Edits to a minibinder against a HicB-like antitoxin

The target was the HicB-like antitoxin of toxin-antitoxin system domain-containing protein from Companilactobacillus.

Target sequence: MKKRLIVYPAIFDDTANKPGVYSVTFPDVPDALTYGNSLAEALERAPETLGLSLYELEKLPTPSDLNQLRTSNPNSTVNLVSVDLEHIKSQAKIKNTIH

Starting binder sequence: SPTELEILLRLVAKLIKKAKDPELKKRLTEAAIAFIPLAPIGPSDVKVENVKKIIEALEEIAKLPGATPEEKKAIQDIIEGLKKAVEEVKAAQ

Structure prediction before any mutation:
């Protein structure tokens, strides 16, 4: 089974939302954005959101530094999110509408 | 509901991805992030006012000089869908 694992930092922020609602953004991938009604849901949605933004690109953006982002976003949860772009690509072919 | 916000974010994300103008791309990204706290996650009585704020933000973005006619049309289509949703909520009350 062929894999194409990629990793990008994501910012999980609830400070502007109702308690428990997290915005998910990727500084390096502006169109990769989602949310969750809990941190667990936001974490669950983040990999697919990232992958759907990237799987068709030939050149991928350079990932930002995790520690620098944590320093810049002290009131947010900042974590690495990984995804297999080959898995996303195969899932996109099975489903007729992904975005 | 989460499904409605997800659909809106997906539509805006497509515009962000295709936008060539850096200011348009930035403003669309900022707007998408700002829409999350406005979503109707709580009581339905705040939904109409929050949707109106989303519409107003999109109307301002559609006026940016960097928006192509095609991008302006796409934003206007999202706005019209949101206006229709507001009217449906009002008719159901």
């Amino acid at each position: 089974m062929k894999k194409r694992l990629i990793v990008y930092p994501a910012i999980f922020d609830d400070t502007a939302n109702k308690p428990g609602v997290y915005s998910v953004t990727f500084p390096d991938v502006p169109d990769a954005l989602t949310y969750g009604n809990s941190l667990a849901e936001a974490l669950e949605r983040a990999p697919e959101t990232l992958g759907l933004s990237l799987y068709e690109l030939e050149k991928l953006p350079t990932p930002s530094d995790l520690n620098q982002l944590r320093t810049s976003n002290p009131n947010s949860t900042v974590n690495l999110v990984s995804v297999d772009l080959e898995h996303i690509k195969s899932q996109a072919k099975i489903k007729n509408t992904i975005h | 509901s989460p499904t409605e916000l997800e659909i809106l974010l997906r539509l805006v994300a497509k515009l962000i991805k295709k936008a060539k103008d850096p200011e348009l791309k930035k403003r669309l990204t900022e707007a998408a992030i700002a829409f999350i706290p406005l979503a109707p996650i709580g009581p339905s009585d705040v939904k109409v006012e929050n949707v109106k704020k989303i519409i107003e933000a999109l109307e301002e973005i559609a006026k940016l000089p960097g928006a192509t006619p095609e991008e302006k049309k796409a934003i206007q289509d999202i706005i019209e869908g949101l206006k229709k949703a507001v009217e449906e909520v009002k008719a159901a009350q």

All structures and binding changes were computed predictions, not laboratory measurements.

The first candidate was E6Q+L9R, which on this prediction would make binding much weaker. Binder Glu6 and Leu9, in helix 1, had both rested against target Tyr35, and the variant could not be placed reliably. A charged arginine may have suited that aromatic surface poorly, but neither edit was tested alone. The starting sequence remained the working design.

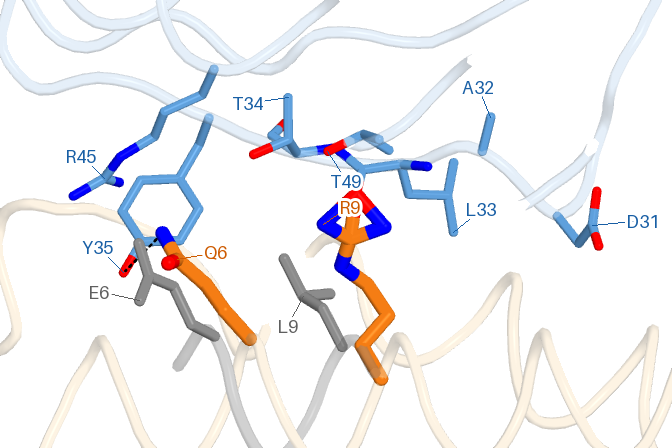
E6Q+L9R is shown near target Leu33, Tyr35 and Arg45, with old side chains gray, new ones orange and target residues blue. Here and below, any dashes link polar atoms that lie close in one sampled model; the discussion ignores those that don't recur across predictions.

The predicted effect of L9F+K14Q was much weaker binding. In helix 1, binder Leu9 had touched target Tyr35, while binder Lys14 had no regular partner. No dependable complex emerged, perhaps because phenylalanine, though hydrophobic, was too bulky for the leucine's place.

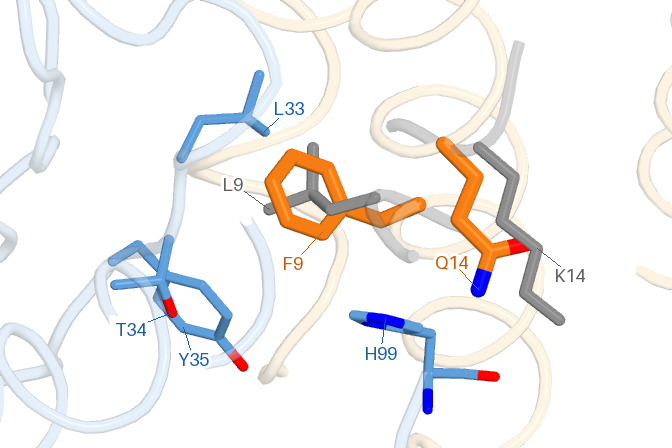
L9F+K14Q is laid onto the earlier design's pose, with target Leu33, Tyr35 and His99.

As modelled, L9I+K14G probably made a worse binder. Binder residue 9 traded its contact with target Tyr35 for one with target Leu33, and binder residue 14 stayed out of contact. Isoleucine branches closer to the backbone than leucine and glycine tends to loosen helices, so either edit could have contributed.

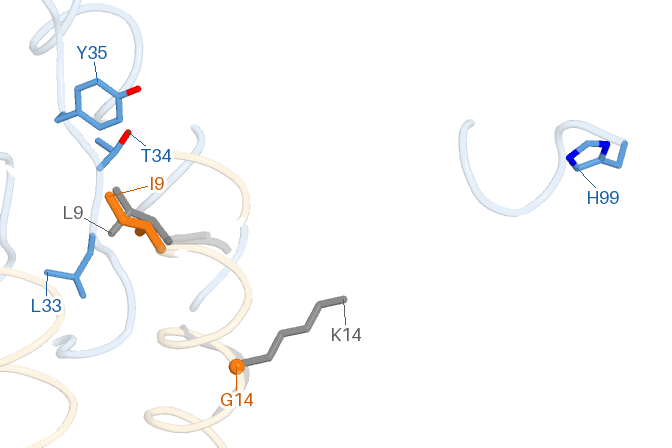
L9I+K14G is shown with target Leu33, Tyr35 and His99.

Carrying P2L+K17R, the binder was predicted to roughly match the working design. Binder loop residue 2 lost its packing and backbone hydrogen bond with target Tyr35. In helix 1, binder Arg17 kept lysine's salt bridge to target Asp31 and hydrogen bond to the target Ser53 backbone, adding a bridge to target Glu56. Binder Arg10 also came near the similarly charged target Arg45. Gains and losses may have cancelled, and the edits were not kept.

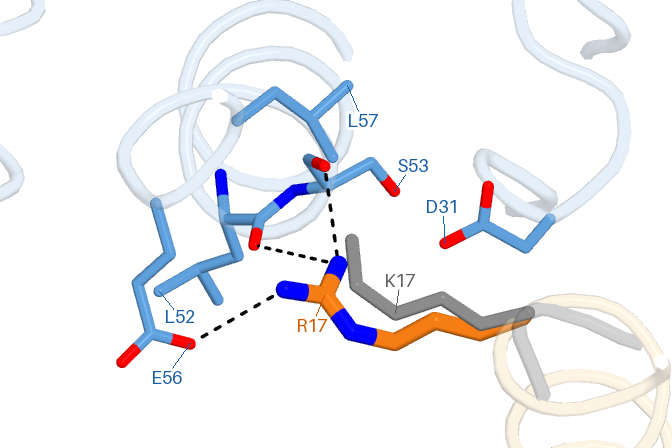
K17R is shown with target Asp31, Ser53 and Glu56.

Against the working design, L9I+P43Y ranked lower for predicted binding. Binder Ile9 only grazed target Leu33, binder loop residue 43 made no lasting contact before or after, and binder Arg10 again approached target Arg45. Both Ile9 candidates gave up that position's contact with target Tyr35, suggesting that leucine's shape fitted better.

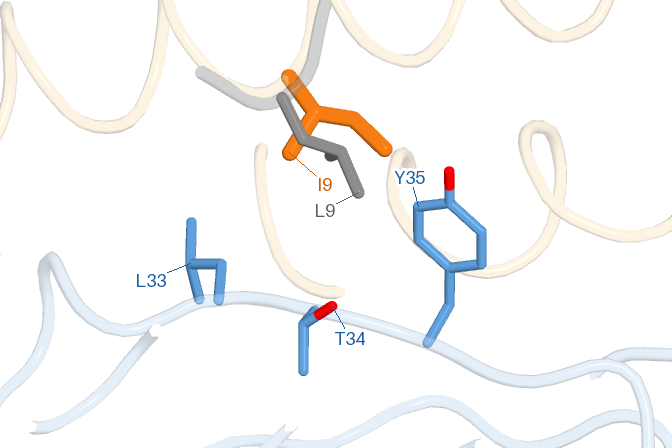
L9I is shown with target Leu33, Thr34 and Tyr35.

A13Y+I41Q was predicted to be very detrimental to binding. Binder Ala13, in helix 1, had sat against target Asp31, and binder Ile41, in helix 2, against target Val21. The variant's placement was uncertain. Tyrosine may have crowded a tight space, or polar glutamine may have been a poor partner for valine.

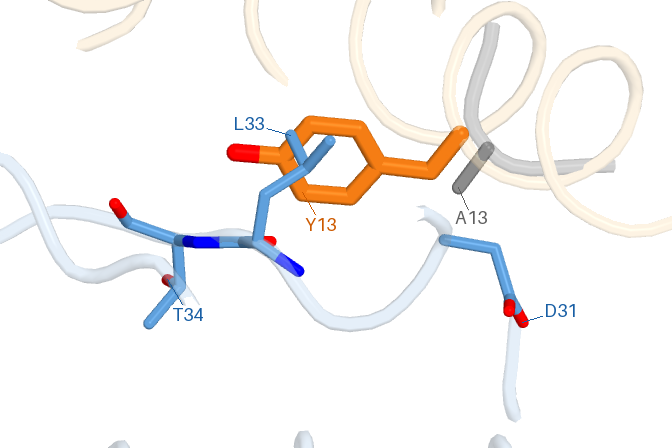
A13Y is laid onto the earlier design's pose, with target Asp31, Leu33 and Thr34.

On this prediction, E6D+F35L would make binding much stronger, and it became the working design. Binder Asp6 kept glutamate's packing against target Tyr35 and added a hydrogen bond to it, plausibly because the shorter side chain positioned its carboxylate better. Binder residue 35, in helix 2, had no regular target partner in either form, although an effect through the binder's own fold could not be excluded.

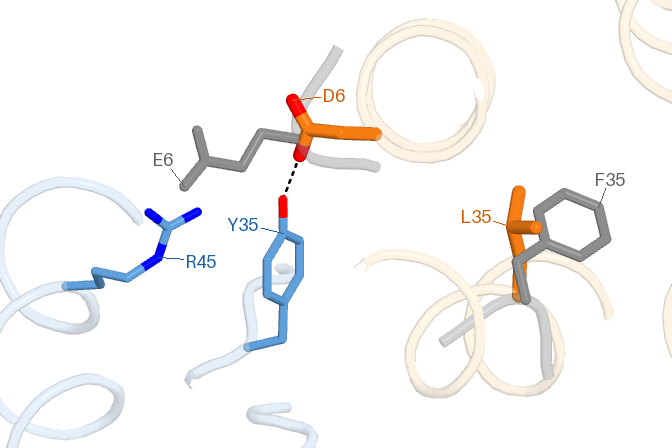
E6D+F35L is shown with target Tyr35 and Arg45.

The expected effect of A13G+T29Y was much weaker binding. Binder Gly13, like alanine in the working design, only brushed target Asp31 and Leu33. In helix 2, binder Tyr29 met target Pro30 more fully than threonine had, but binder Ile16 lost contact with target Asp31. Glycine may have destabilized helix 1, or the large ring may have displaced its neighbors.

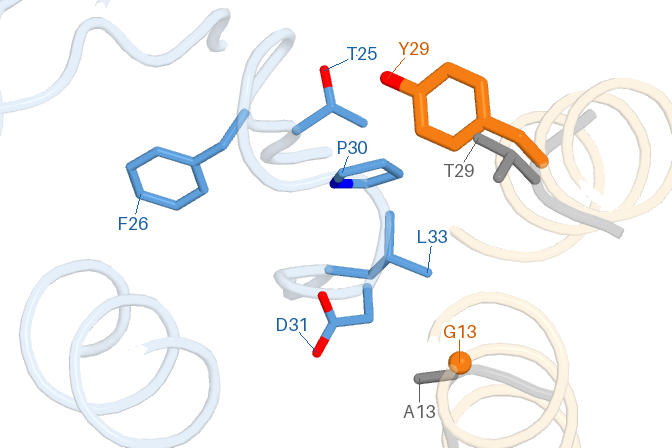
A13G+T29Y is shown with target Pro30, Asp31 and Leu33.

D6L+I16R was predicted to give a far worse binder. Leucine could not supply the side-chain hydrogen bond from binder Asp6 to target Tyr35, and arginine put a long, charged chain where binder Ile16, in helix 1, had nestled against target Pro30 and Asp31. Either change might explain why no reliable arrangement was found.

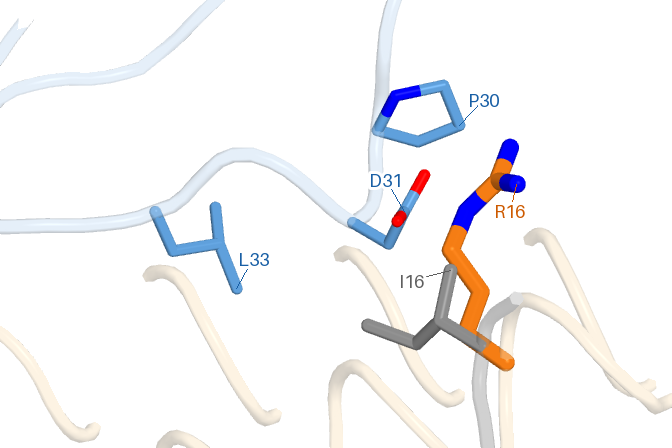
I16R is laid onto the earlier design's pose, with target Pro30, Asp31 and Leu33.

With A13H+T29L, the modelled interaction was far weaker than that of the working design. Binder Ala13 had lightly touched target Asp31 and Leu33, as binder Thr29 had target Pro30. The new contacts were too uncertain to read, though histidine, like tyrosine earlier, may have been too large for position 13.

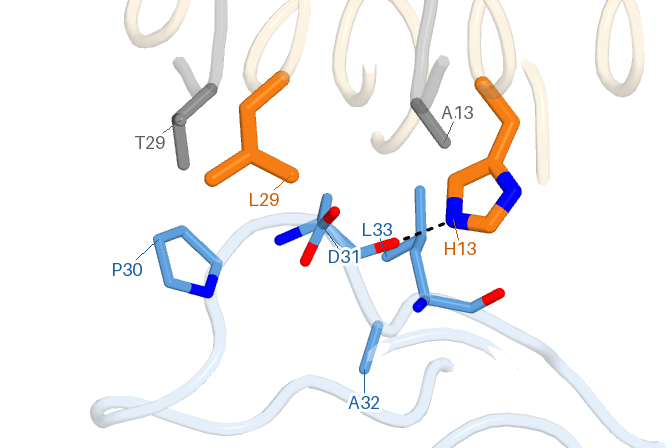
A13H+T29L is shown with target Pro30, Asp31 and Leu33.

P40A+D45E ranked above the working design for predicted binding and was carried forward. In helix 2, binder Ala40 retained proline's contact with target Tyr35 but released target Val21, which binder Ile41 now met. Binder loop residue 45 kept its salt bridge to target Lys18. Removing proline may have relaxed the helix, or glutamate's extra reach may have eased the bridge.

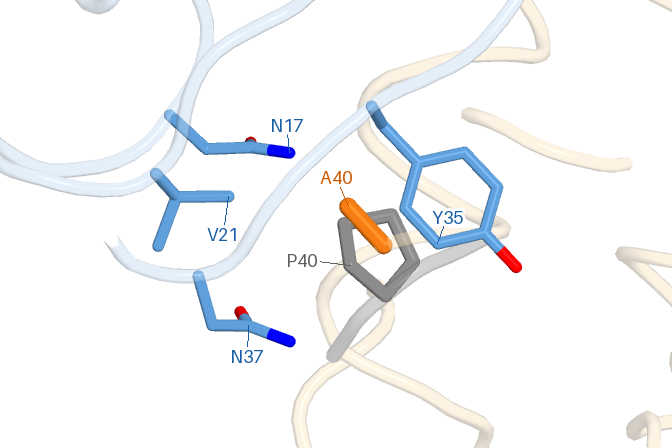
P40A is shown with target Asn17, Val21, Tyr35 and Asn37.

K17E+I41R was expected to be strongly detrimental to binding. Binder Glu17 faced target Asp31 with a like charge, losing both the salt bridge and the hydrogen bond to target Ser53. Binder Arg41 gained a hydrogen bond to the backbone of target Lys18 but brought positive charge beside that lysine. Repulsion at either site was a plausible cause.

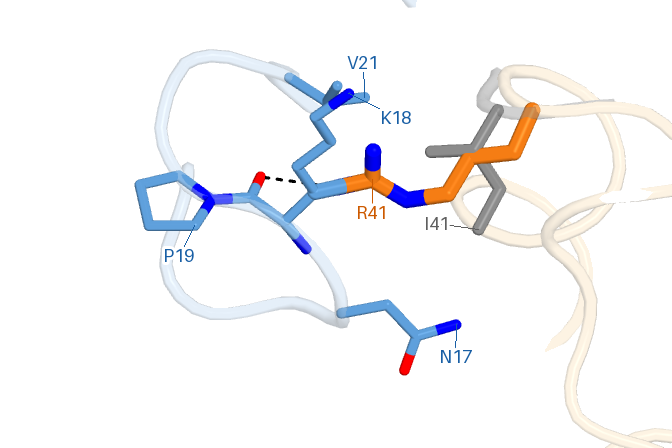
I41R is shown with target Asn17, Lys18 and Val21.

As modelled, K17G+E45I would weaken binding greatly. The binder lost its salt bridges to target Asp31 and Lys18 and its hydrogen bond to target Ser53. Binder Pro37 and Ile41 also came away from target Ala16 and Val21, respectively. Removing these charged side chains thus appeared costly even without reversing a charge.

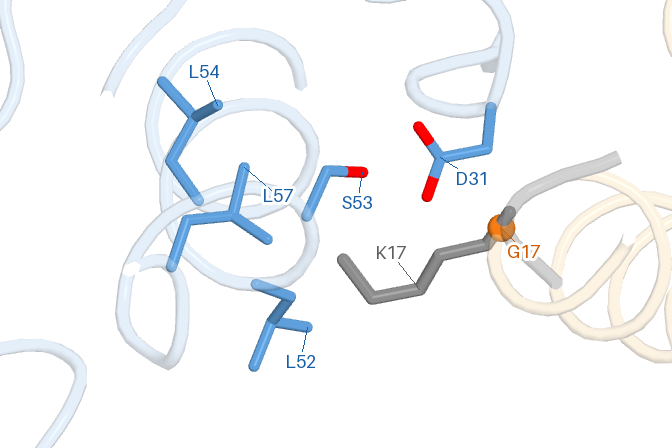
K17G is shown with target Asp31, Leu52 and Ser53.

The predicted effect of I16L+K25N was weaker binding. Binder Leu16 lay against target Pro30 and Asp31 just as isoleucine had, and binder residue 25, in helix 2, still skimmed target Pro30. The contacts did not explain the decline.

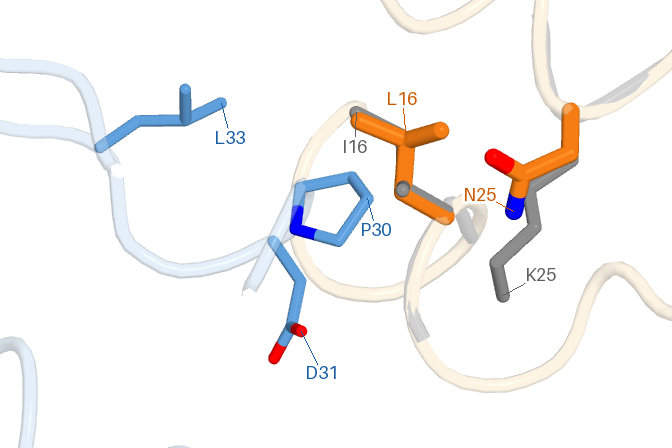
I16L+K25N is shown with target Pro30, Asp31 and Leu33.

R10K+A13I was expected to make a much worse binder. In helix 1, binder Lys10 lacked arginine's hydrogen bond to the backbone of target Leu33. Binder Ile13 pressed against that leucine, while binder Asp6 lost its packing on target Tyr35 and binder Lys17 its polar links to target Asp31 and Ser53. Added bulk at position 13 may have levered the helix away.

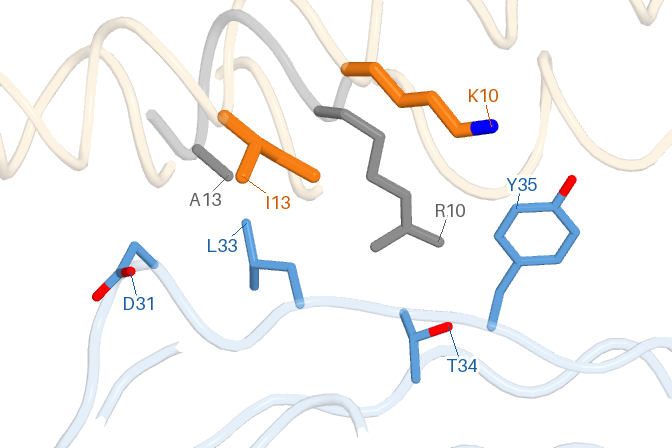
R10K+A13I is shown with target Asp31, Leu33 and Tyr35.

Carrying E4R+A32G, the binder formed a stronger predicted interaction than the working design, and both edits were kept. Binder residue 4, in helix 1, remained without a regular partner, and binder residue 32, in helix 2, still only grazed target Leu33. Elsewhere, binder Leu9 gained contact with target Leu33, binder Ile41 left target Val21, and binder Arg10 neared target Arg45. These mixed shifts did not clearly explain the gain.

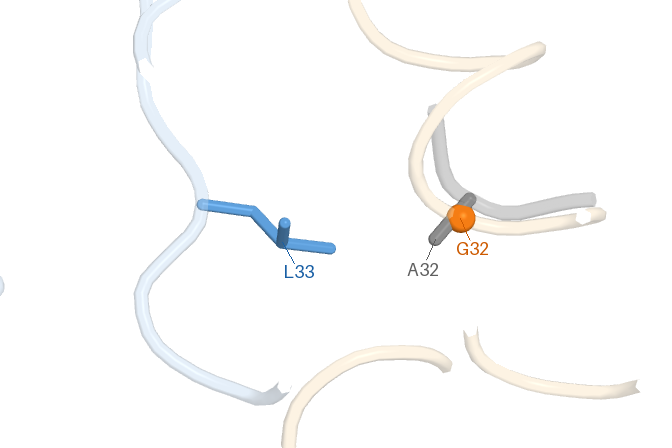
A32G is shown with target Leu33.

The best design overall combined E4R+E6D+A32G+F35L+P40A+D45E and ranked far above the start for predicted binding, with a confidently modelled interface.

Final binder sequence: SPTRLDILLRLVAKLIKKAKDPELKKRLTEAGIALIPLAAIGPSEVKVENVKKIIEALEEIAKLPGATPEEKKAIQDIIEGLKKAVEEVKAAQ

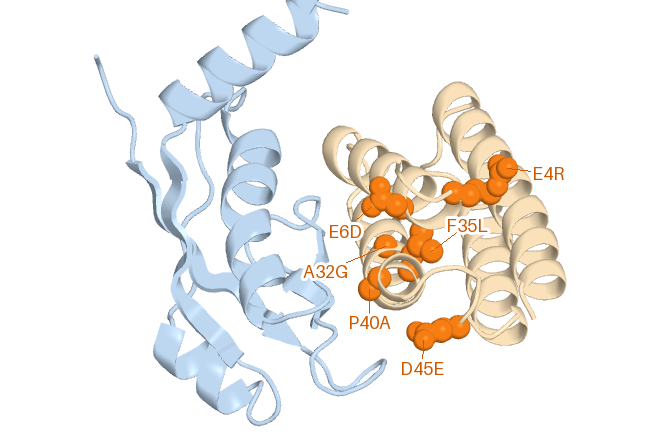
The final complex is shown with the target pale blue, the binder pale orange and side chains that differ from the start as orange spheres.

The predictions favored a binder that surrounded target Tyr35, using Asp6 for a hydrogen bond and Leu9, Ile36, Ala39 and Ala40 for nonpolar packing. Binder Ile16 and Thr29 covered target Pro30, while the backbones of binder Pro37 and Ala40 formed hydrogen bonds to target Asn17 and Asn37, respectively. Complementary charge was also favored: lysine, or possibly arginine, at binder position 17 for target Asp31, and an acidic residue at binder position 45 for target Lys18.

Because edits came in pairs, advice on single positions remained an inference. Within that limit, the predictions favored keeping binder Leu9 and Ile16 over even their close isomers, and Ala13 over both glycine and larger residues. They also favored avoiding glutamine or leucine at binder position 6, glutamine or arginine in place of binder Ile41, and any loss or reversal of charge at the two salt bridges.